The surface this binder covers on the bacterial endoribonuclease YbeY consists of an exposed β-strand, the helices on either side of it and the neighbouring loops. It presents aromatic rings, several histidines and charges of both signs. The binder is a 77-residue miniprotein that lays its first strand alongside the target's.

Target sequence: MSATVQCKEGALPLTSAEVQQLWLTTIAEREHADDPVTVRCVSEQEMVELNTTYRKQAKPTNVLTFSYDQEHDVALCLAVAIREASDRGVELRDYVALLVVHAFVHATGLDHEQSTGDAVEVAATEKNILTAAGYNAIAL

Starting binder: MRDAFVPDSNGKDYVVILENGRRVVVEVDDDGNFVVEVFDDRDSDVVVREFIIPAEEARELRREGKRALIRYLRERL

A model of the two together, with the target as the first chain:
Amino acid sequence: MSATVQCKEGALPLTSAEVQQLWLTTIAEREHADDPVTVRCVSEQEMVELNTTYRKQAKPTNVLTFSYDQEHDVALCLAVAIREASDRGVELRDYVALLVVHAFVHATGLDHEQSTGDAVEVAATEKNILTAAGYNAIAL
Amino acid sequence: MRDAFVPDSNGKDYVVILENGRRVVVEVDDDGNFVVEVFDDRDSDVVVREFIIPAEEARELRREGKRALIRYLRERL
């Protein structure tokens, strides 16, 4: 499998196969190569460190994407995701699927990260991917 | 060290860490230009280069993808 999960057993509300399905659905929608991608669960403290180092923002965030030439890493902070899903009144599984798809779309590159109009297009792309993979398509 | 692309999850900017250690912040302005700031290294807040990639050229880089942008930056920085 080109998509792998590095999280404690039972922590992520998605299986490795479900994460792989989201990756394959994303790259099909984006017409992107099937590069290796790792989804890694990080603590809130580690996310603060990552976000400070790379984004110069001394606070946690829900997900962070690191895209290299032909491989990608996704740092997912479940503590943040749980709070945000609760605050929004959405199922954690659907919210995590959305965050994973969001990170995977970012990993596929530059061609959708631009003007305000493109933000609407990105949301539609994420919705299409989630729907095609069988999830309740919520928006960020 | 590999070139790394770290997009802003909600914003109109992204960070490129080049193999030479430089940190490059690329923002897209309202006219579609790339406003580029180059920092000496990953941890530095000192801007060592600033320039604009005009919208026409920025549009081509966006069409070609992140590898084209990274190559563009690597060749000039």

All structures and binding effects here are computed by a model, and none is measured. Each round mutates the best design so far, called the parent, and compares the result with it.

Round 1 changes binder alanine 4 to valine. The alanine sits in the first strand, against the target's Tyr68. The predicted effect on binding is strongly favorable. Valine keeps Tyr68 and also reaches the target's Phe66, so the gain probably comes from covering more aromatic surface with a branched side chain that suits a strand. This design becomes the parent.

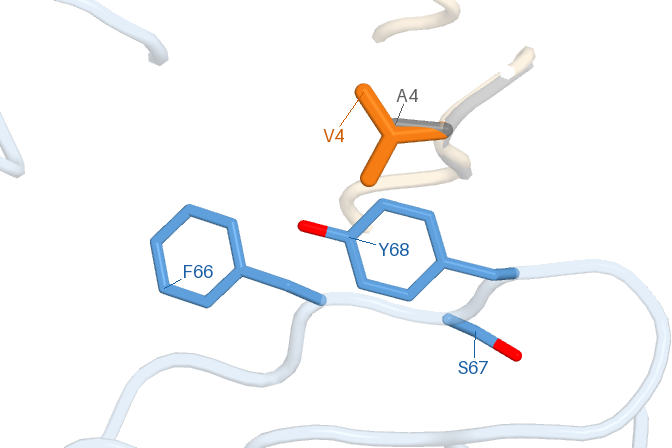
Alanine 4 to valine beside target Phe66, Ser67 and Tyr68, with the old side chain gray, the new one orange and target residues blue. Here and below, any dashes link polar atoms that lie close in one sampled model; some don't hold up in repeat predictions, and the text doesn't count them.

Round 2 changes arginine 2 to threonine and valine 4 to isoleucine. In a loop, the binder's Arg2 rests on target Tyr68 and forms a salt bridge with Glu71, while Val4 touches Phe66 and Tyr68. Following these mutations, the modelled complex shows impaired binding. Both new residues keep the aromatic contacts, but the salt bridge is gone. That loss is a plausible cause, though isoleucine may contribute. The parent stays.

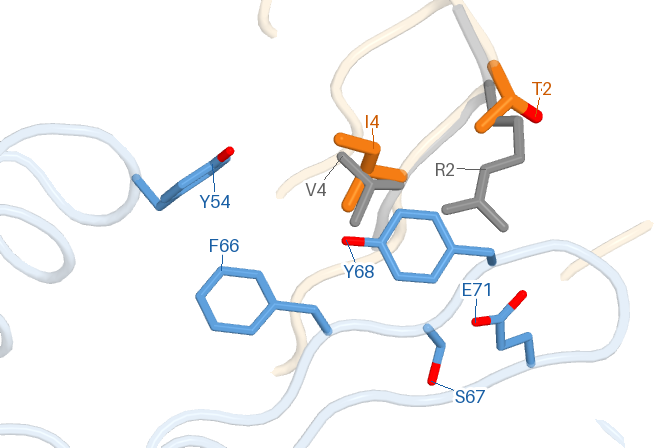
Arginine 2 to threonine and valine 4 to isoleucine, near target Phe66, Tyr68 and Glu71.

Round 3 changes asparagine 10 to aspartate, at a binder loop position with no lasting target contact. The complex is predicted to hold about as well as before. Aspartate finds no partner either, which presumably explains why the added charge matters little. It is not kept.

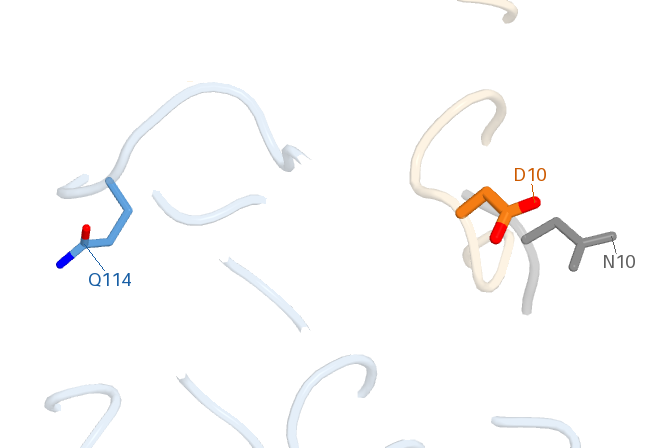
Asparagine 10 to aspartate, with target Gln114.

Round 4 changes valine 6 to tyrosine and arginine 62 to lysine. Val6, in the binder's first strand, lies against target Tyr54 and Phe66 and hydrogen-bonds to Arg55 through the backbone. Arg62, in its first helix, touches target Leu110 and Glu113. The computed verdict on binding is strongly unfavorable, and the model cannot place the variant reliably. A tyrosine may be too bulky between the target's rings, but this round cannot separate the mutations. Both are dropped.

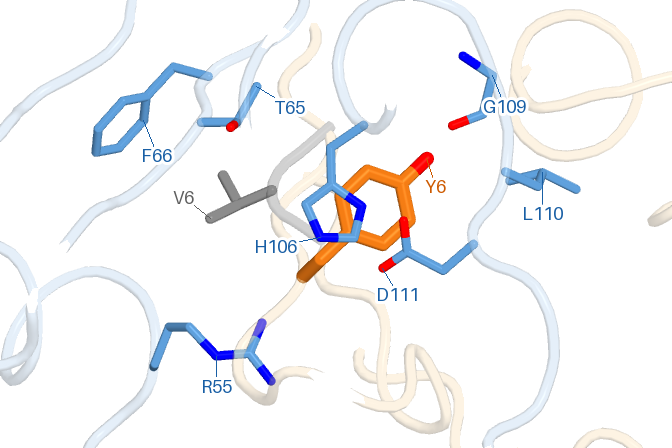
Valine 6 to tyrosine, laid onto the parent's pose, near target Arg55, Thr65 and Phe66.

Round 5 changes arginine 23 to glutamine. The arginine, in the binder's third strand, lies against target Lys56, bringing two positive charges together. After the mutation, predicted binding is impaired. Glutamine only grazes target Tyr54 and Lys56. Elsewhere, binder Val15 gains contact with target Arg55, and binder Arg42 loses Thr53. The long arginine's packing may be worth more than its repulsion costs, and it stays.

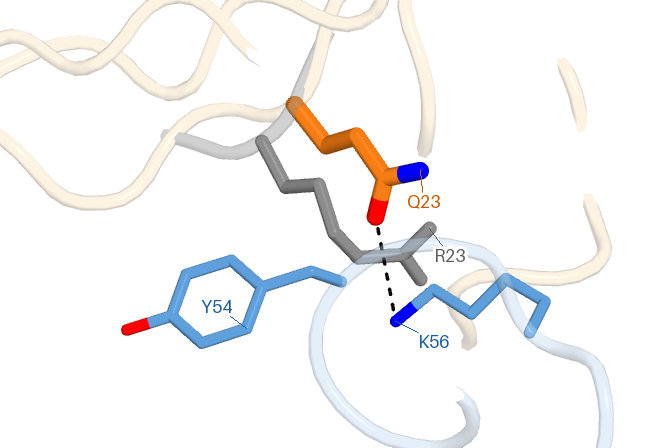
Arginine 23 to glutamine, near target Tyr54 and Lys56.

Round 6 changes phenylalanine 5 to histidine. This first-strand residue makes a backbone-to-backbone hydrogen bond with target Ser67, and its ring touches Ser67 and Leu110. Owing to the mutation, the modelled complex weakens sharply, and no trustworthy binding arrangement emerges. A polar ring is probably a poor neighbour for the leucine, right where the strands pair. The parent is unchanged.

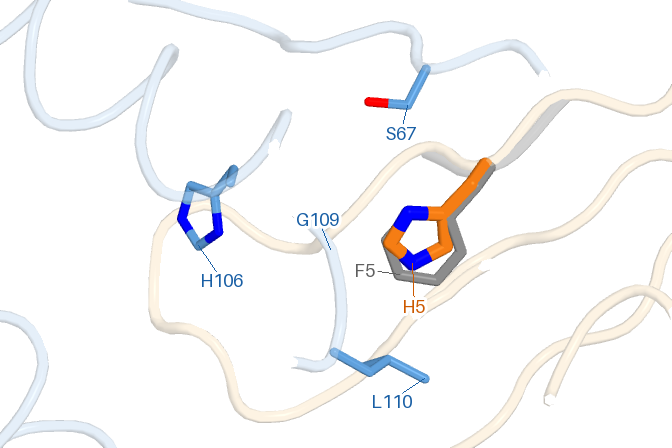
Phenylalanine 5 to histidine, near target Ser67, His106 and Leu110.

Round 7 changes arginine 67 to isoleucine, in the binder's second helix, where the arginine forms a salt bridge with target Asp69. The prediction for binding is unfavorable. Isoleucine scarcely reaches the aspartate and offers it no charge, so the missing bridge is the likely reason. Arginine is retained.

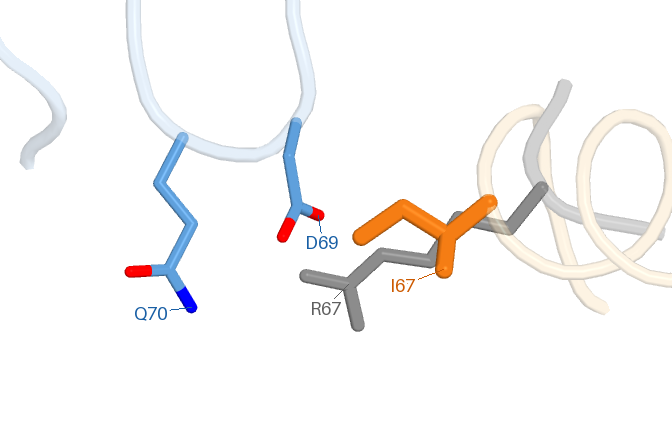
Arginine 67 to isoleucine, near target Asp69 and Gln70.

Round 8 changes serine 9 to proline and aspartate 13 to glutamate. The binder's loop residue Ser9 has a backbone hydrogen bond with target His102, and Asp13, in the second strand, pairs with target Arg55. Following these mutations, computed binding is essentially unchanged. Glutamate preserves the salt bridge, while proline gives up the hydrogen bond and just brushes Arg55, His102 and His106. Either that bond is worth little or something offsets its loss. Neither mutation is kept.

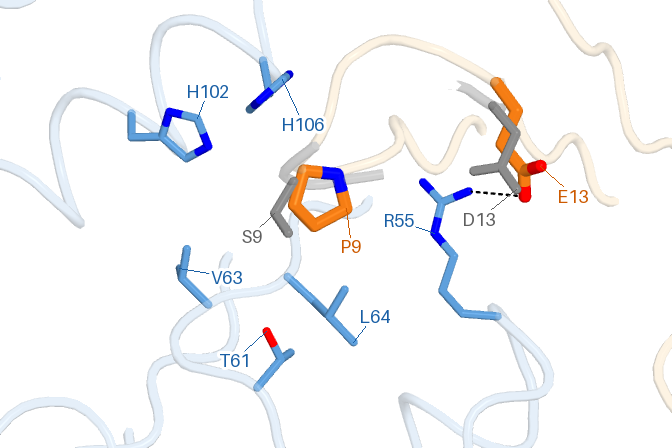
Serine 9 to proline and aspartate 13 to glutamate, near target Arg55, His102 and His106.

Round 9 changes glycine 65 to alanine, in a binder loop that makes only glancing contact with target Leu110. With this mutation, the complex is predicted to weaken greatly. Alanine's contact is just as faint, so the contacts do not explain the result. The turn into the second helix may need backbone angles that favor glycine, which stays.

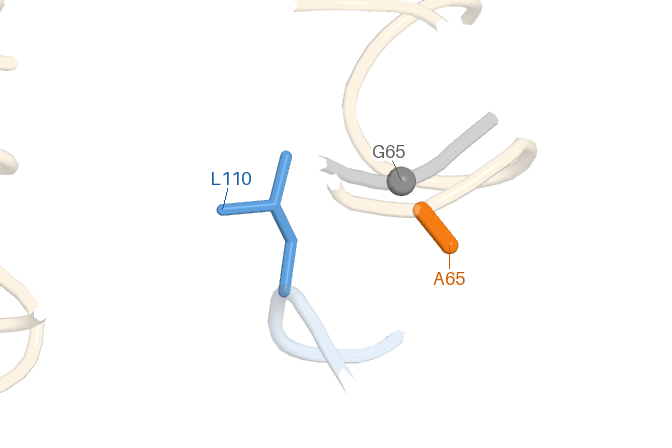
Glycine 65 to alanine, beside target Leu110.

Round 10 changes both arginine 62 and arginine 67 to tyrosine. The first touches target Leu110 and Glu113, and the second pairs with Asp69. The predicted effect on binding is strongly unfavorable. Binder Tyr62 meets target Leu110 and Thr116, while Tyr67 lies against Asp69, Gln70 and Asp111 and hydrogen-bonds to the backbone of Tyr68 and Gln70. These contacts apparently cannot replace two positive charges facing acidic loops, although each mutation's share is unknown. Both are discarded.

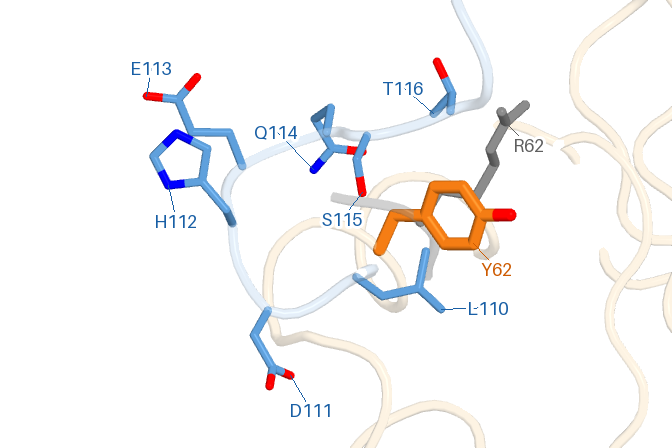
Arginine 62 to tyrosine, near target Leu110, Glu113 and Thr116.

Round 11 changes phenylalanine 5 to tyrosine, at the position that pairs with target Ser67 and touches Leu110. Following the mutation, the modelled complex shows severely impaired binding. The local contacts survive, but binder Asp13 loses its salt bridge with target Arg55. Perhaps the hydroxyl is hard to accommodate and shifts the binder, consistent with a site that dislikes polar rings. The parent stands.

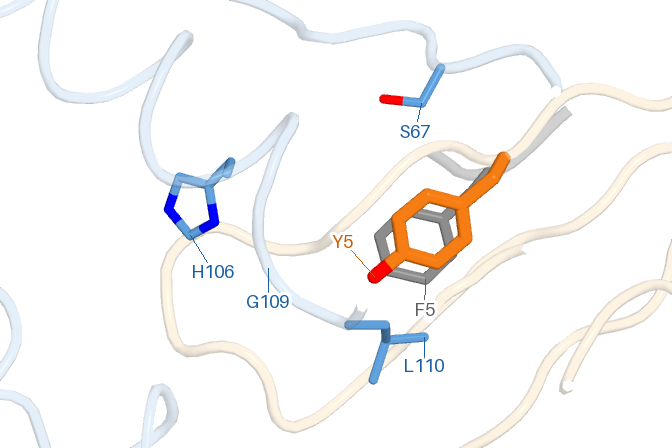
Phenylalanine 5 to tyrosine, near target Ser67, His106 and Leu110.

Round 12 changes arginine 23 to glutamate and arginine 67 to histidine. These binder arginines face target Lys56 and Asp69, respectively. Owing to the pair, the complex weakens in the prediction. Glu23 gains a salt bridge with Lys56, but His67 trades its bridge to Asp69 for a hydrogen bond and packing. Binder Val15 picks up target Arg55, while binder Arg42 loses Thr53 and its backbone bond to Lys56. The new charge pair seems insufficient to repay these losses, and neither mutation is kept.

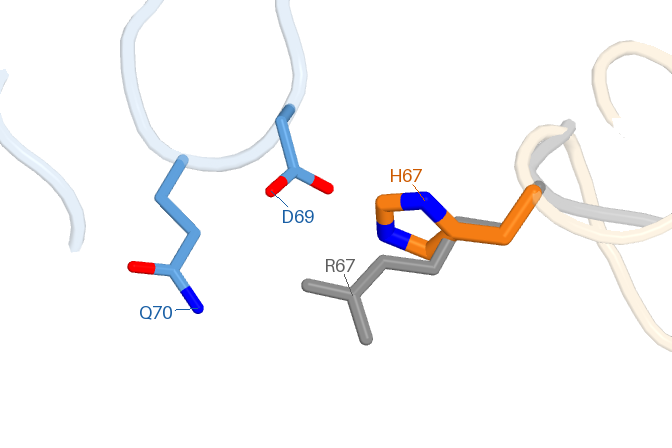
Arginine 67 to histidine, near target Asp69 and Gln70.

Round 13 changes aspartate 3 to glutamine, at a binder loop position that only skims target Ser67 and Tyr68. The computed effect on binding is unfavorable. Glutamine skims the same residues, and binder Val15 gains contact with target Arg55, so the contacts offer no explanation. Aspartate stays.

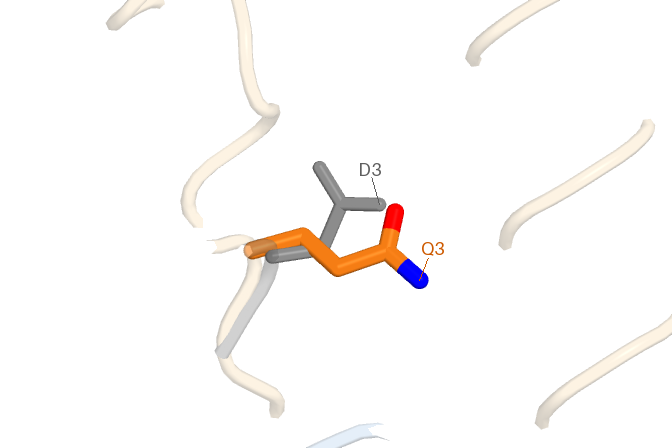
Aspartate 3 to glutamine, with no target residue close enough to be drawn.

Round 14 changes lysine 12 to proline and arginine 62 to lysine. The binder's Lys12 is a loop residue without a regular target partner, and Arg62 touches target Leu110 and Glu113. Afterwards, predicted binding is impaired. Lys62 keeps both contacts and Pro12 makes none, but neighbouring Asp13 loses its bridge to target Arg55, possibly because proline reshapes the loop. Lysine may contribute too, and both are dropped. That it allows a defined complex here points to Tyr6 as the main trouble in round 4.

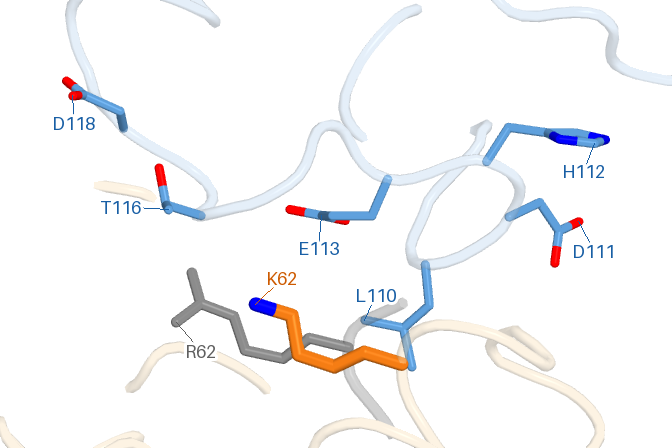
Arginine 62 to lysine, near target Leu110, Glu113 and Asp118.

Round 15 changes aspartate 8 to serine. The aspartate, in the binder's first strand, lies against target Arg55 and forms a salt bridge with it. Owing to the mutation, the modelled complex strengthens. Serine gives up the bridge and makes a backbone hydrogen bond with target His106, while binder Arg62 loses contact with Leu110. A small, neutral residue may let the strand settle better, and may avoid repulsion from target Asp111. This design becomes the parent.

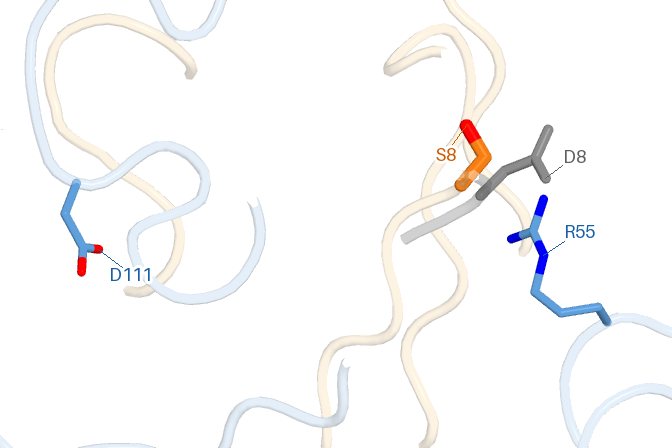
Aspartate 8 to serine, with target Arg55 and Asp111.

Round 16 changes phenylalanine 5 to valine and glutamate 37 to serine. Binder Phe5 pairs with target Ser67 and touches Leu110, while Glu37, in the fourth strand, has no persistent target contact. The predicted effect on binding is favorable. Val5 keeps the backbone bond without the ring's packing, and Ser37 remains out of contact. Given the histidine and tyrosine results, position 5 may prefer a compact, nonpolar strand former, though Ser37 could share the credit. Both mutations pass into the new parent.

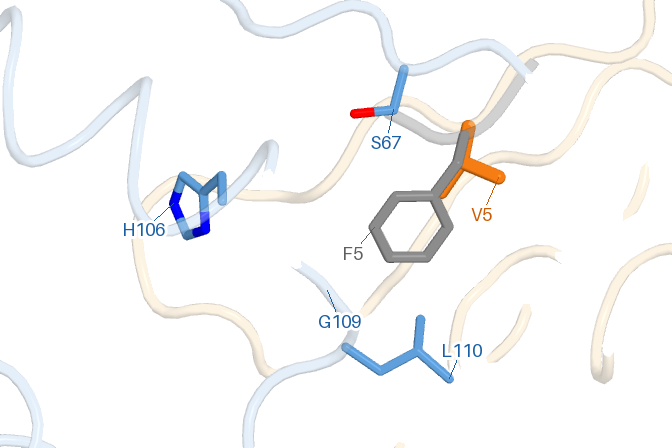
Phenylalanine 5 to valine, near target Ser67, His106 and Leu110.

Round 17 changes valine 15 to tryptophan and aspartate 43 to glutamine. Val15, in the binder's second strand, touches target Arg55, and the loop residue Asp43 grazes Lys56. Following these mutations, the computed complex shows impaired binding. Trp15 covers both Arg55 and Lys56, and Gln43 loses contact. Binder Lys66 gains target Tyr68 and Asp69, but Val6 and Asp13 lose their bonds to target Arg55, and Val28 leaves Gln114. The large ring may displace Arg55, and removing an acid near Lys56 may also cost something. The parent stays.

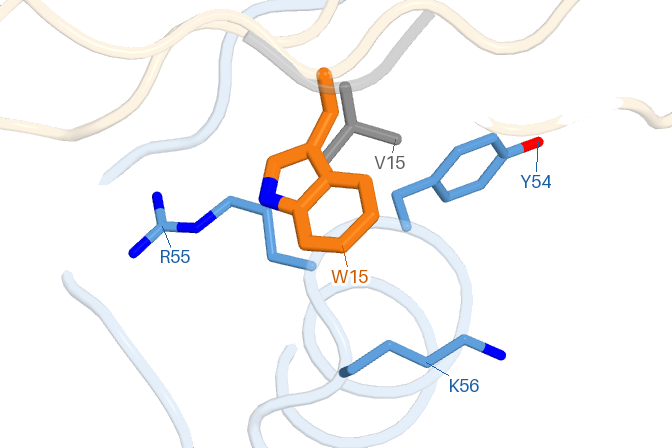
Valine 15 to tryptophan, near target Tyr54, Arg55 and Lys56.

Round 18 changes proline 7 to arginine and arginine 42 to leucine. Pro7, in the binder's first strand, rests on target Thr65 and His106. Arg42, in a loop, touches target Thr53 and has a backbone hydrogen bond with Lys56. With both mutations, the complex is predicted to strengthen. Arg7 keeps His106, pairs backbone to backbone with Thr65, and hydrogen-bonds to the backbone of target Gly109 and Asp111. Leu42 keeps the Lys56 bond and packs against Tyr54. Target Arg55 passes from binder Val6 to Ser8, Val4 gains target Ser67, and Ser9 loses its bond to His106. Proline lacks a backbone NH, so replacing it plausibly extends the strand pairing, but neither mutation is tested alone. This design becomes the parent.

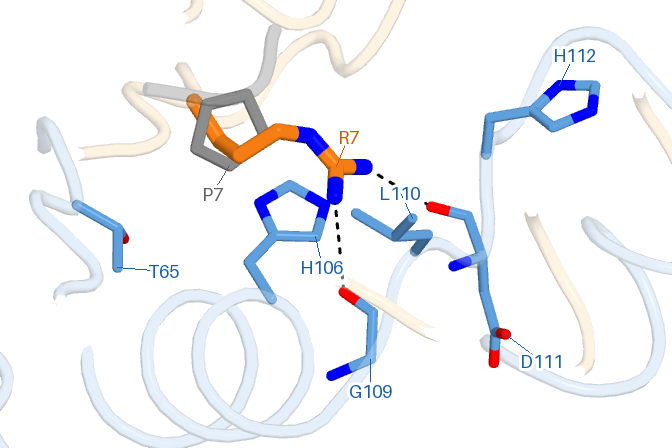
Proline 7 to arginine, near target Thr65, His106, Gly109 and Asp111.

Round 19 changes valine 6 to isoleucine and aspartate 45 to glutamate. Binder Val6 lies against target Tyr54 and Phe66, and the loop residue Asp45 is in marginal contact with Lys56. The predicted effect on binding is neutral. Both replacements reproduce the old contacts, as one might expect of such similar side chains, and neither is kept.

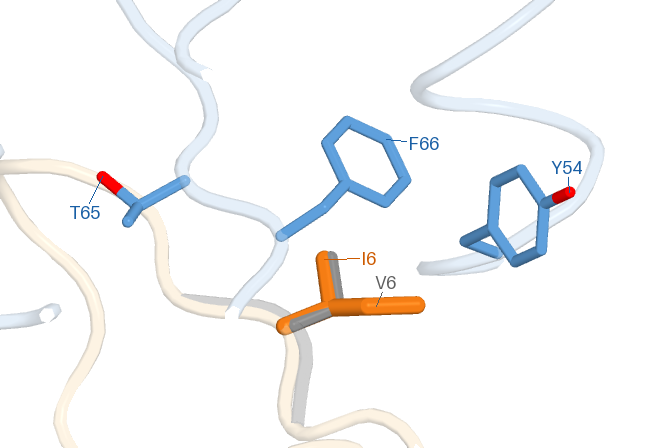
Valine 6 to isoleucine, near target Tyr54, Thr65 and Phe66.

The best design overall is therefore the one from round 18, carrying Val4, Val5, Arg7, Ser8, Ser37 and Leu42. It is predicted to bind far better than the starting design, with a confidently modelled interface.

Final binder: MRDVVVRSSNGKDYVVILENGRRVVVEVDDDGNFVVSVFDDLDSDVVVREFIIPAEEARELRREGKRALIRYLRERL

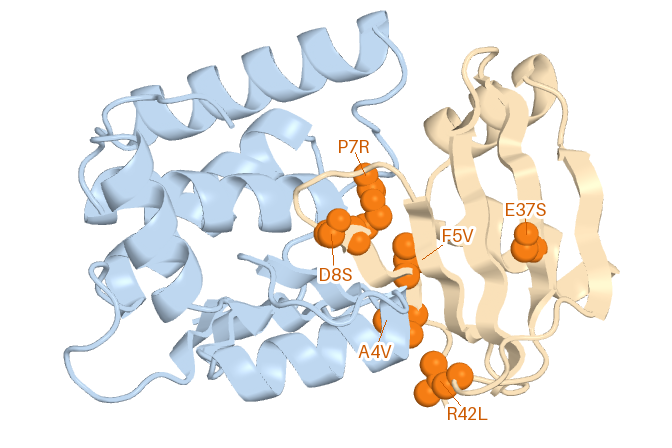
The whole final complex, with the target pale blue, the binder pale orange and side chains that differ from the start as orange spheres.

Against this target, the predictions favor a binder strand whose backbone at positions 5 and 7 pairs with target Ser67 and Thr65. Positions 4 and 6 suit small branched hydrophobic residues against target Tyr54, Phe66 and Tyr68. The best design has valine at 5, an arginine at 7 reaching the target's Gly109 and Asp111 backbone, and a neutral serine at 8 between Arg55 and His106. Around this strand, binder Ile17 and Leu42 cover target Tyr54, and Tyr14 and Leu69 cover Leu110.

At the edges, the predictions favor keeping binder Arg2, Arg62 and Arg67, which in the final model pair with target Glu71, Asp118 and Asp69. They also favor Arg23 despite its like-charged neighbour, along with Asp3 and Gly65, whose value the contacts do not explain. They argue against polar rings at position 5 and, less certainly, against bulky aromatics at 6 and 15 or proline at 12.